# Reading a Two-Helix Binder Against TrbI

The target is the conjugation transfer protein TrbI from *Pseudoscardovia radai*.

Target sequence: MSWRDGRSRPVVRKVYFTEQEWGKACALWRAGGGHRTFSAHARELLMWGSVRRVVIPADTDRLAHEVARIGVNVNQVAHRVNARGHREPGDVQEMESLLREAVGILSRICKDAQDRIDGSGWQS

Starting binder, the first current lead: DIDRIEYIFRLAMAIVREGWEFVDDDDDDDEEIRKNLRLIEKHLRKFSRLMRKIEEIEEEEDQ

Every structure and every binding result here is computed, not measured, so take each one as a prediction.

## The middle of helix 2 and the end of helix 1

Q: Asn36 sits midway along the binder's helix 2, against the target's Leu99 and Val103. What happens with a single change, Asn36Leu?

A: The mutant is less likely to bind, by the model, so the starting design stays the current lead. Leu36 keeps both neighbors and adds the target's Glu96 and Arg100, and the binder's Glu32 gains a salt bridge with Arg100. Against that, the pose shifts and Ile40 loses Ala102. These contacts don't explain the drop.

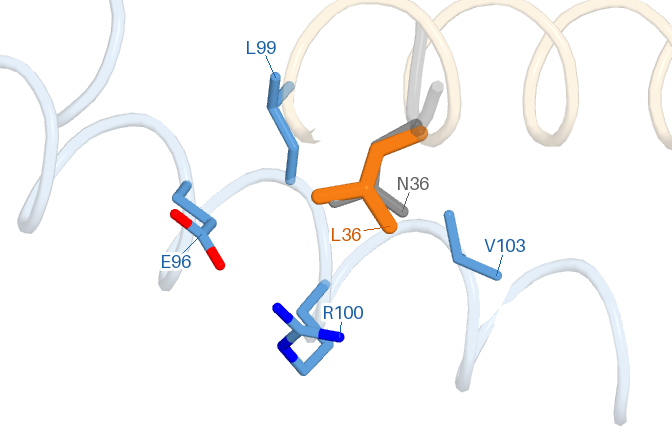
Close-up of Asn36Leu, with the target's Glu96, Leu99, Arg100 and Val103. In every panel, a dashed line is a polar contact in that particular model; the text goes by what most predictions agree on, which may be fewer bonds.

Q: The next mutant pairs Phe22Ile, at the end of helix 1, with Leu44Phe in helix 2. How does it compare?

A: It ranks lower, and the lead is unchanged. Phe22 touches the target's Arg87, Asp91, Val92 and Met95, and its backbone hydrogen-bonds to Arg87. Ile22 keeps only Met95 of these, adding Ala78 and Val81. Leu44 rests on Leu106, but Phe44 finds no steady contact. The smaller, non-aromatic Ile may cover less of the target, though the two changes aren't separated.

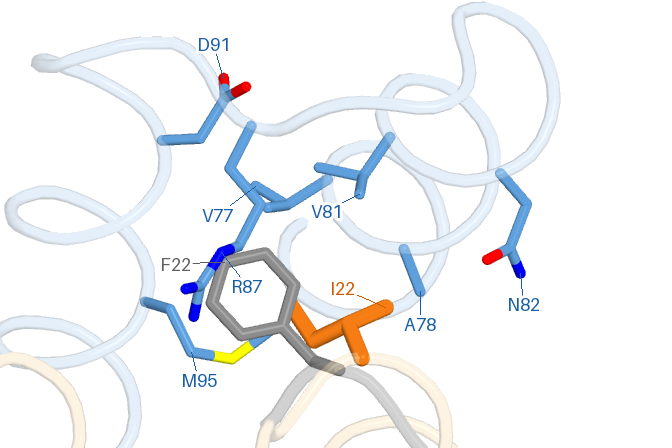
Close-up of Phe22Ile, with target residues including Val81, Arg87, Asp91 and Met95.

Q: Lys46Ser and Glu58Pro both fall in helix 2, one facing the target's Cys110 and the other without a steady partner. Does the pair matter?

A: Hardly: predicted affinity is about level, and the current lead stays. Ser46 only grazes Cys110, while Pro58 contacts the target no more than Glu58 does. The pose shifts, and His43 and Leu50 also lose Cys110. Perhaps these contacts contribute little to the predicted ranking.

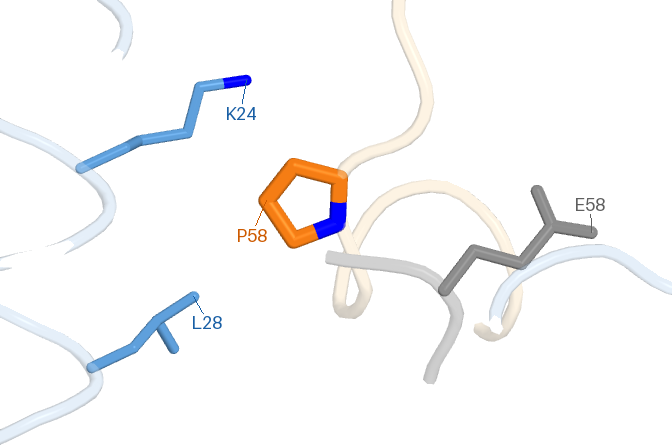
Close-up of Glu58Pro, the old binder laid onto the new pose, with the target's Lys24 and Leu28.

## Along helix 1 and into the loop

Q: Four changes arrive together: Tyr7Phe in helix 1, Asp27Asn in the loop, and Leu37His and Lys46His in helix 2. What does the model make of them?

A: It predicts much weaker binding, and the lead holds. In the lead, Tyr7 meets the target's Ala64, Asp27 forms a salt bridge with Arg87, Leu37 rests on Leu99 and Lys46 on Cys110. The mutant has no reliable modelled placement, so its new contacts can't be read. Polar His37 in place of a greasy Leu is one possible cause, but nothing here isolates it.

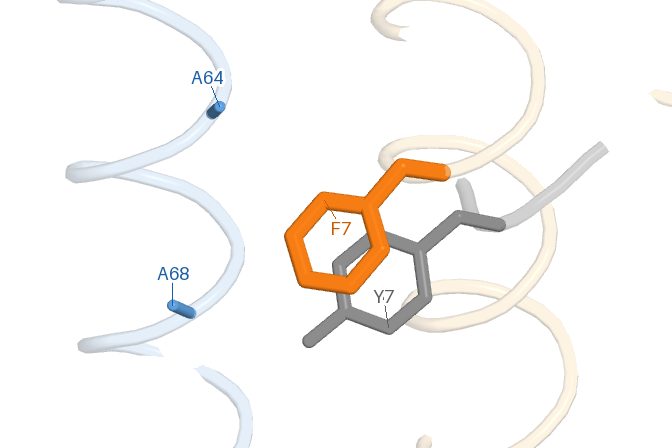
Close-up of Tyr7Phe, with the target's Ala64 and Ala68.

Q: Ile15 lies in helix 1 against the target's Ile70 and Gly71. What does Ile15Gln do on its own?

A: It ranks far lower, leaving the lead in place. The model no longer settles on a trustworthy pose. Since this is the only change, the loss belongs to it: a polar amide probably suits this spot poorly where a hydrophobic side chain had been.

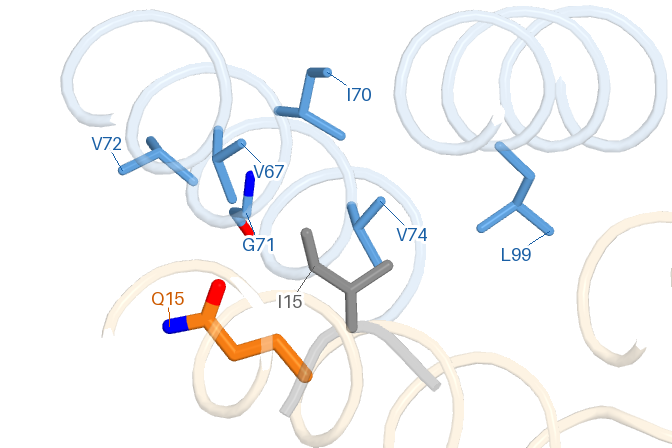
Close-up of Ile15Gln, the variant laid onto the earlier design's pose, with target residues including Val67, Ile70 and Gly71.

Q: Now Arg4Leu in helix 1, Val23Ser in the loop, and Leu37Arg and Ile40Val in helix 2 are made at once. Better or worse?

A: Far less likely to bind, by the model; the lead is kept. Arg4 had a salt bridge with the target's Asp61, Val23 had little contact, Leu37 touched Leu99, and Ile40 reached Leu99, Ala102, Val103 and Leu106. With no dependable pose, the replacements can't be judged singly. A charged Arg37 facing Leu99 may be part of the problem.

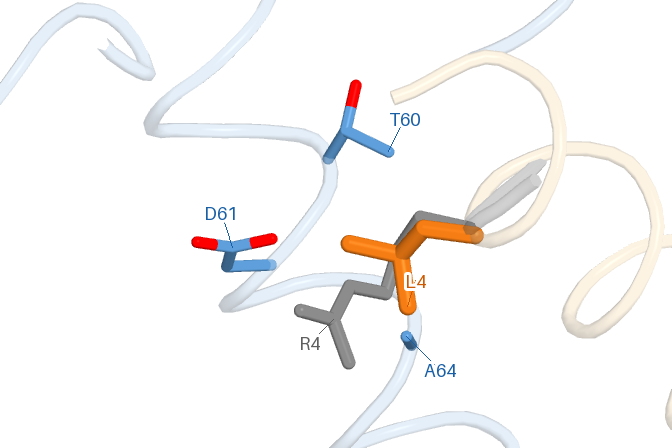
Close-up of Arg4Leu, the variant laid onto the earlier design's pose, with the target's Thr60, Asp61 and Ala64.

Q: Phe22 returns, this time alone, as Phe22Leu. Can Leu stand in for it?

A: Not according to the prediction, which puts binding much weaker; the lead remains. Leu22 keeps Arg87, including the backbone hydrogen bond, and Met95, and it gains Val81. It loses Asp91 and Val92, as Ile22 did. The likely lesson is that the larger aromatic ring matters here, even though Phe9 picks up new contacts with the target's Leu106 and Ile109.

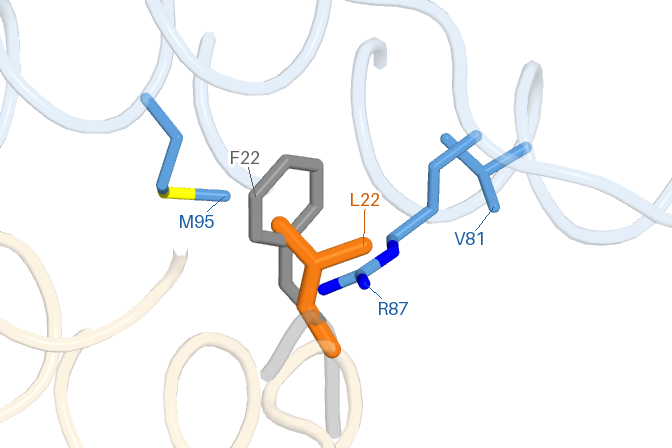
Close-up of Phe22Leu, the old binder laid onto the new pose, with the target's Val81, Arg87 and Met95.

## The tail of helix 2

Q: Glu61, near the end of helix 2, makes a salt bridge with the target's Arg53 but also lies close to the like-charged Glu44. What does Glu61Met do?

A: Predicted affinity is higher, and this mutant becomes the current lead. Met61 has no steady contact of its own, so the gain doesn't come from a new grip. Relief from the repulsion with Glu44 may outweigh the lost salt bridge. Elsewhere, Ile2 gains Arg52 and Ile54 gains Val51, while His43 loses Cys110 and Leu50 loses Ala113.

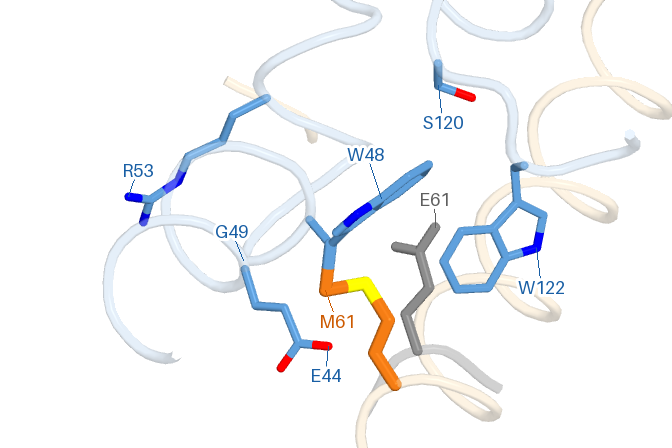
Close-up of Glu61Met, with target residues including Glu44, Arg53 and Trp122.

## Both helices together

Q: On the Met61 lead come Arg4Thr in helix 1 and Ile33Leu, Asn36Leu and His43Arg in helix 2. How does this set fare?

A: It ranks higher and becomes the current lead. Thr4 keeps the target's Thr60 but gives up the salt bridge with Asp61. Leu33 keeps Met95 and Glu96 and drops Val92 and Leu99. Leu36 covers Glu96, Leu99 and Arg100, where Asn36 had Leu99 and Val103. Arg43 keeps Leu106 and Ser107 and adds a hydrogen bond to Ser107, which may help. Asn36Leu ranked lower alone, so its part here is unclear, and no single change earns the credit.

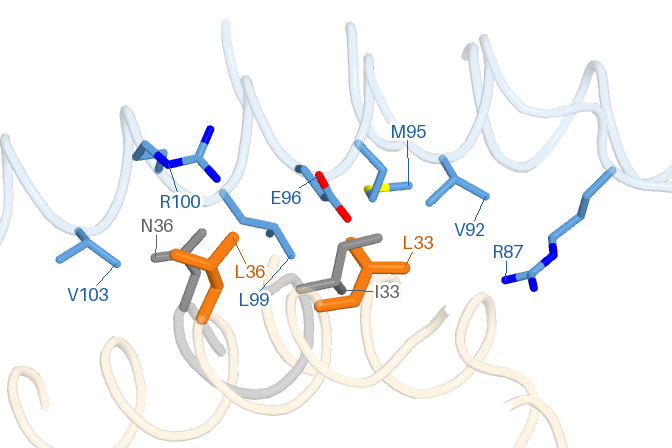
Close-up of Ile33Leu and Asn36Leu, with target residues including Val92, Met95, Glu96 and Leu99.

## The tail again, and the loop

Q: Two Met residues in helix 2 become Trp: Met51Trp and Met61Trp. Neither Met has a firm contact. Do the big rings help?

A: The predicted ranking barely moves, so the lead stays. Trp51 only brushes the target's Arg116, but Trp61 settles on Val51 and Arg53. Meanwhile Ile57 and Glu60 lose Trp122, and Glu58 loses Arg53. The new contacts may simply be offset by the lost ones.

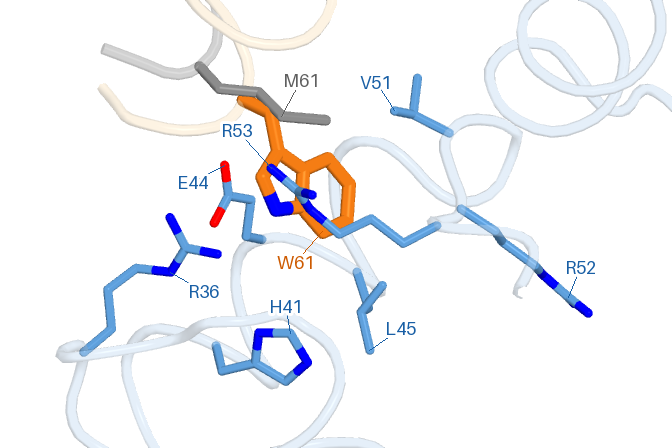
Close-up of Met61Trp, the old binder laid onto the new pose, with target residues including Glu44, Val51 and Arg53.

Q: Asp25 is in the loop, with no steady target contact. What does Asp25His change?

A: Almost nothing: it ranks about level, and the lead is kept. His25 doesn't reach the target either, which probably explains the flat result. Glu58, far along the chain, loses its contact with the target's Arg53.

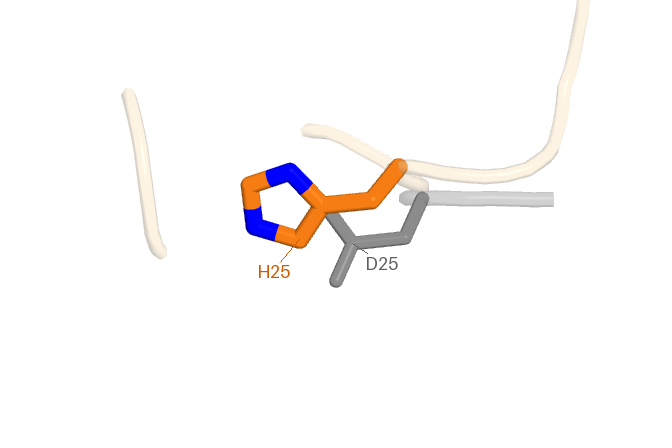
Close-up of Asp25His, with no target residue close enough to be drawn.

Q: Back at the tail of helix 2, Glu60Val and Met61Gln are paired. Glu60 rests on the target's Trp122. What follows?

A: Predicted affinity is essentially the same, and the lead doesn't change. Val60 still sits on Trp122, while residue 61 trades a light touch on Arg53 for one on Ser120. Glu58 again loses Arg53. With so little altered, this edge of the interface seems tolerant.

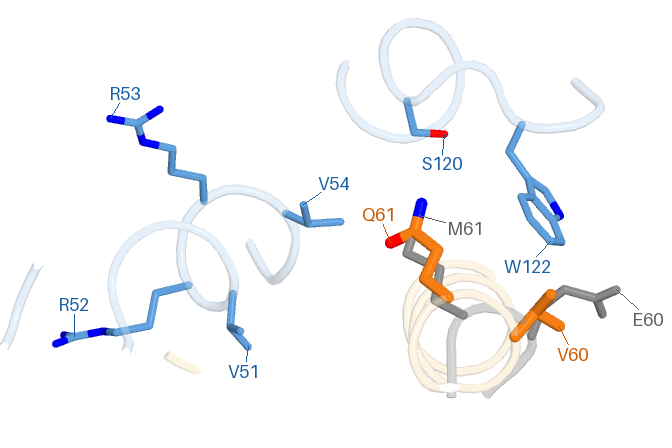
Close-up of Met61Gln and Glu60Val, with target residues including Arg53, Ser120 and Trp122.

## The helical core and its edges

Q: Leu11Lys in helix 1 joins Arg43His, Glu58Phe and Met61Ile in helix 2. What is the outcome?

A: Binding is predicted to weaken greatly, and the lead stands. Leu11 had rested on the target's Val67 and Ala68, Arg43 on Leu106 and Ser107, and Glu58 on Arg53. The model offers no pose sure enough to show what replaces them. Putting a charged Lys against Val67 and Ala68 is a plausible culprit, but an unproven one.

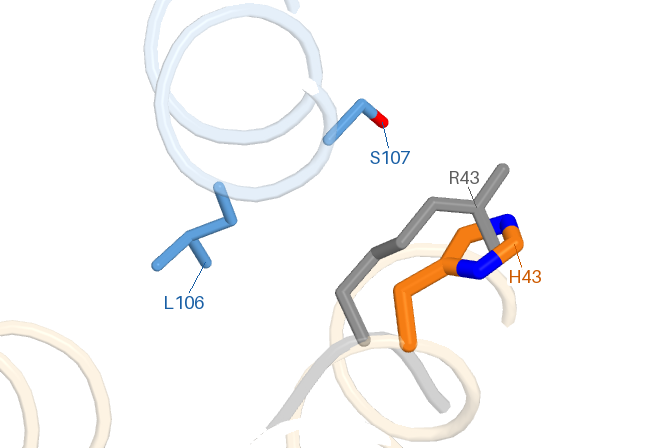
Close-up of Arg43His, the variant laid onto the earlier design's pose, with the target's Leu106 and Ser107.

Q: Leu44Ala, Ile54Leu, Met61Glu and Asp62Ala all lie in helix 2. Does this group shift the ranking?

A: No clear shift, so the lead remains. Ala44 loses the target's Leu106. Leu54 keeps Ala113 and Ile117, swapping Val54 for Arg116. Neither Glu61 nor Ala62 makes a steady contact. The similar size and greasiness of Ile and Leu may explain why position 54 copes. Glu61 isn't near Glu44 in this model, so the result doesn't test the earlier repulsion idea cleanly.

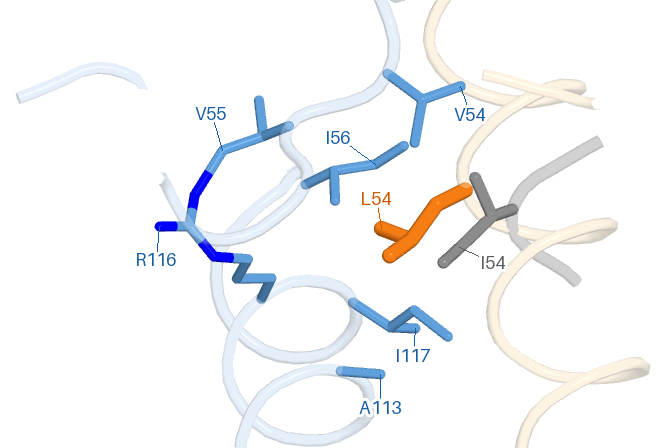
Close-up of Ile54Leu, with target residues including Val54, Ala113, Arg116 and Ile117.

Q: Asp27Asn in the loop is now paired with Leu39Met in helix 2. Does losing a charge at 27 cost anything?

A: Nothing obvious: the mutant ranks about the same, and the lead is unchanged. Asn27 only skims the target's Arg87 where Asp27 had a salt bridge. Met39 keeps Val103, as expected of another hydrophobic side chain. Asp30 also pairs with Arg87 in the starting model, so Asp27 may be partly redundant.

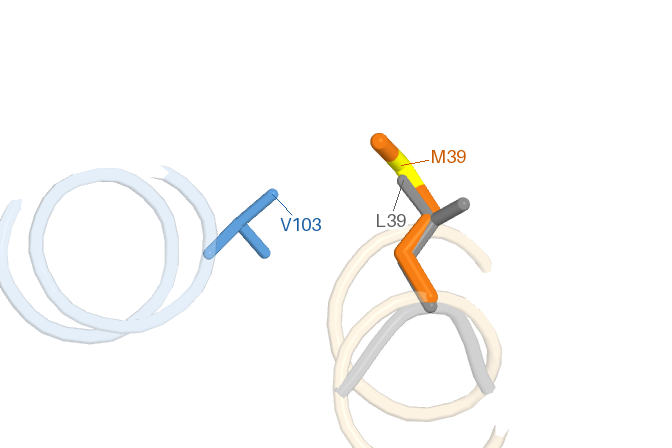
Close-up of Leu39Met, with the target's Val103.

Q: Asp29Asn, in the loop, comes with Phe47Leu, in helix 2 against the target's Ile109. What does the pair do?

A: It is more likely to bind, by the model, and becomes the current lead. Leu47 holds Ile109 and adds Cys110, Asn29 lightly touches Glu96, and Tyr7 gains Ala64. Removing a negative charge near Glu96 could help, but the two changes aren't tested apart.

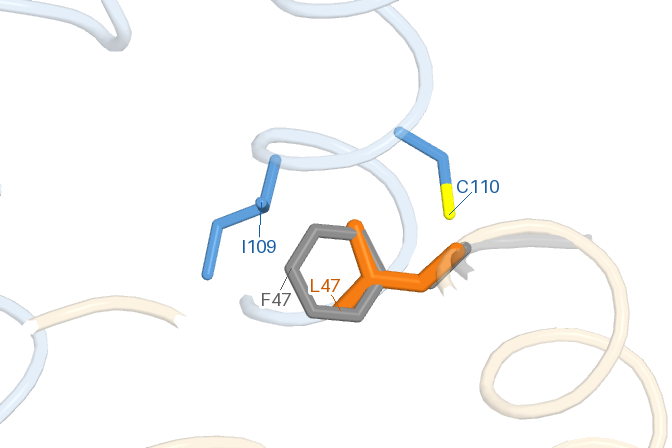
Close-up of Phe47Leu, with the target's Ile109 and Cys110.

Q: Next come Glu18Phe in helix 1, Asn29Gln in the loop, and Ile40Met and Glu60Asp in helix 2. Where does this land?

A: Level with the lead, which is kept. Glu18 hydrogen-bonds to the target's Asn75, including its backbone; Phe18 rests on Val74 instead. Gln29 brushes Val92 and Glu96. Met40 touches Ala102 and Leu106 but drops Leu99 and Val103, and Asp60 loses Trp122. New hydrophobic contact at 18 may make up for the lost hydrogen bonds.

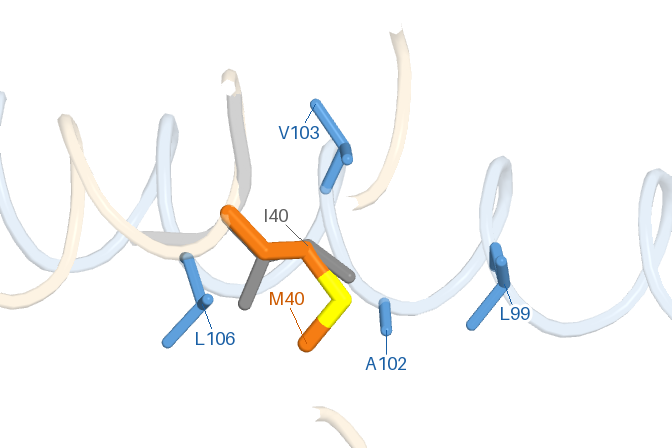
Close-up of Ile40Met, with the target's Leu99, Ala102, Val103 and Leu106.

Q: Two neighbors on helix 1 change together, Leu11Phe and Ile15Thr. Can the helix absorb both?

A: The model says no: the mutant ranks far lower, and the lead stays. The pose shifts. Phe11 barely meets the target's Asn75, losing Val67 and Ala68, and Thr15 touches Asn75 instead of Ile70 and Gly71. Glu18 also loses its hydrogen bonds to Asn75. Thr is smaller and more polar than Ile, which may again suit position 15 badly.

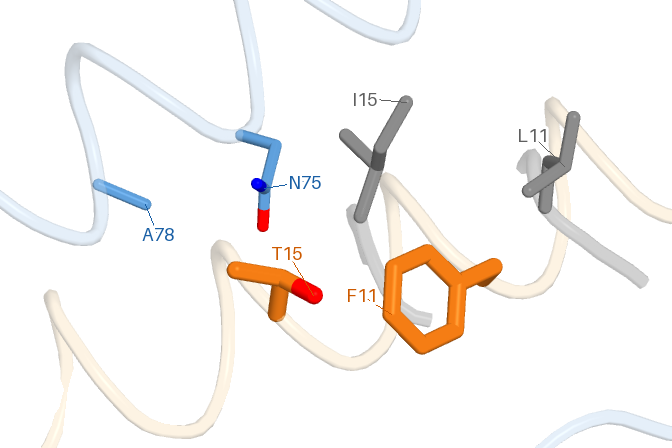
Close-up of Ile15Thr and Leu11Phe, the old binder laid onto the new pose, with the target's Asn75 and Ala78.

## The final complex

The best design is the Asn29/Leu47 lead. It differs from the start by Arg4Thr, Asp29Asn, Ile33Leu, Asn36Leu, His43Arg, Phe47Leu and Glu61Met, and it ranks far higher, with a confidently modelled interface.

Final sequence: DIDTIEYIFRLAMAIVREGWEFVDDDDDNDEELRKLLRLIEKRLRKLSRLMRKIEEIEEEMDQ

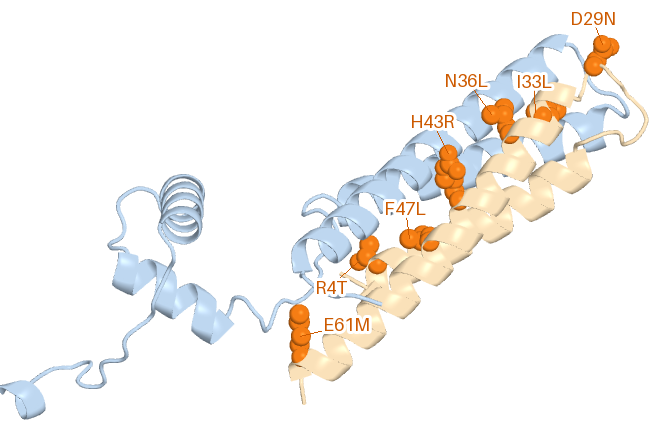
The whole final complex, target pale blue and binder pale orange, with the side chains that differ from the start as orange spheres.

## What this target wants from a binder

The predictions favor a hydrophobic stripe along both helices. On helix 1, Ile15 should stay greasy: Gln alone ranks far lower, and Thr does so alongside another change. Leu11 looks similar, though Lys and Phe were only tried in company. Phe22 is best left aromatic, since Leu alone fails badly in the model and Ile ranks lower in a pair.

On helix 2, Leu37, Ile40, Leu47, Leu50 and Ile54 meet the target's Leu99, Leu106, Ile109, Cys110, Ala113 and Ile117. Hydrophobic side chains suit this surface; His or Arg at 37 appears only in mutants that rank far lower, so caution is sensible. Leu at 36 depends on context, and Arg at 43 belongs to a successful set without proof of its own share.

Charge deserves attention at the edges. Acidic loop residues can pair with the target's Arg87, yet negative charge near Glu44 or Glu96 may be worth avoiding; only the Glu61Met gain is isolated. The tail around 60 and 61 tolerates much variety, so the predictions favor protecting the hydrophobic core first.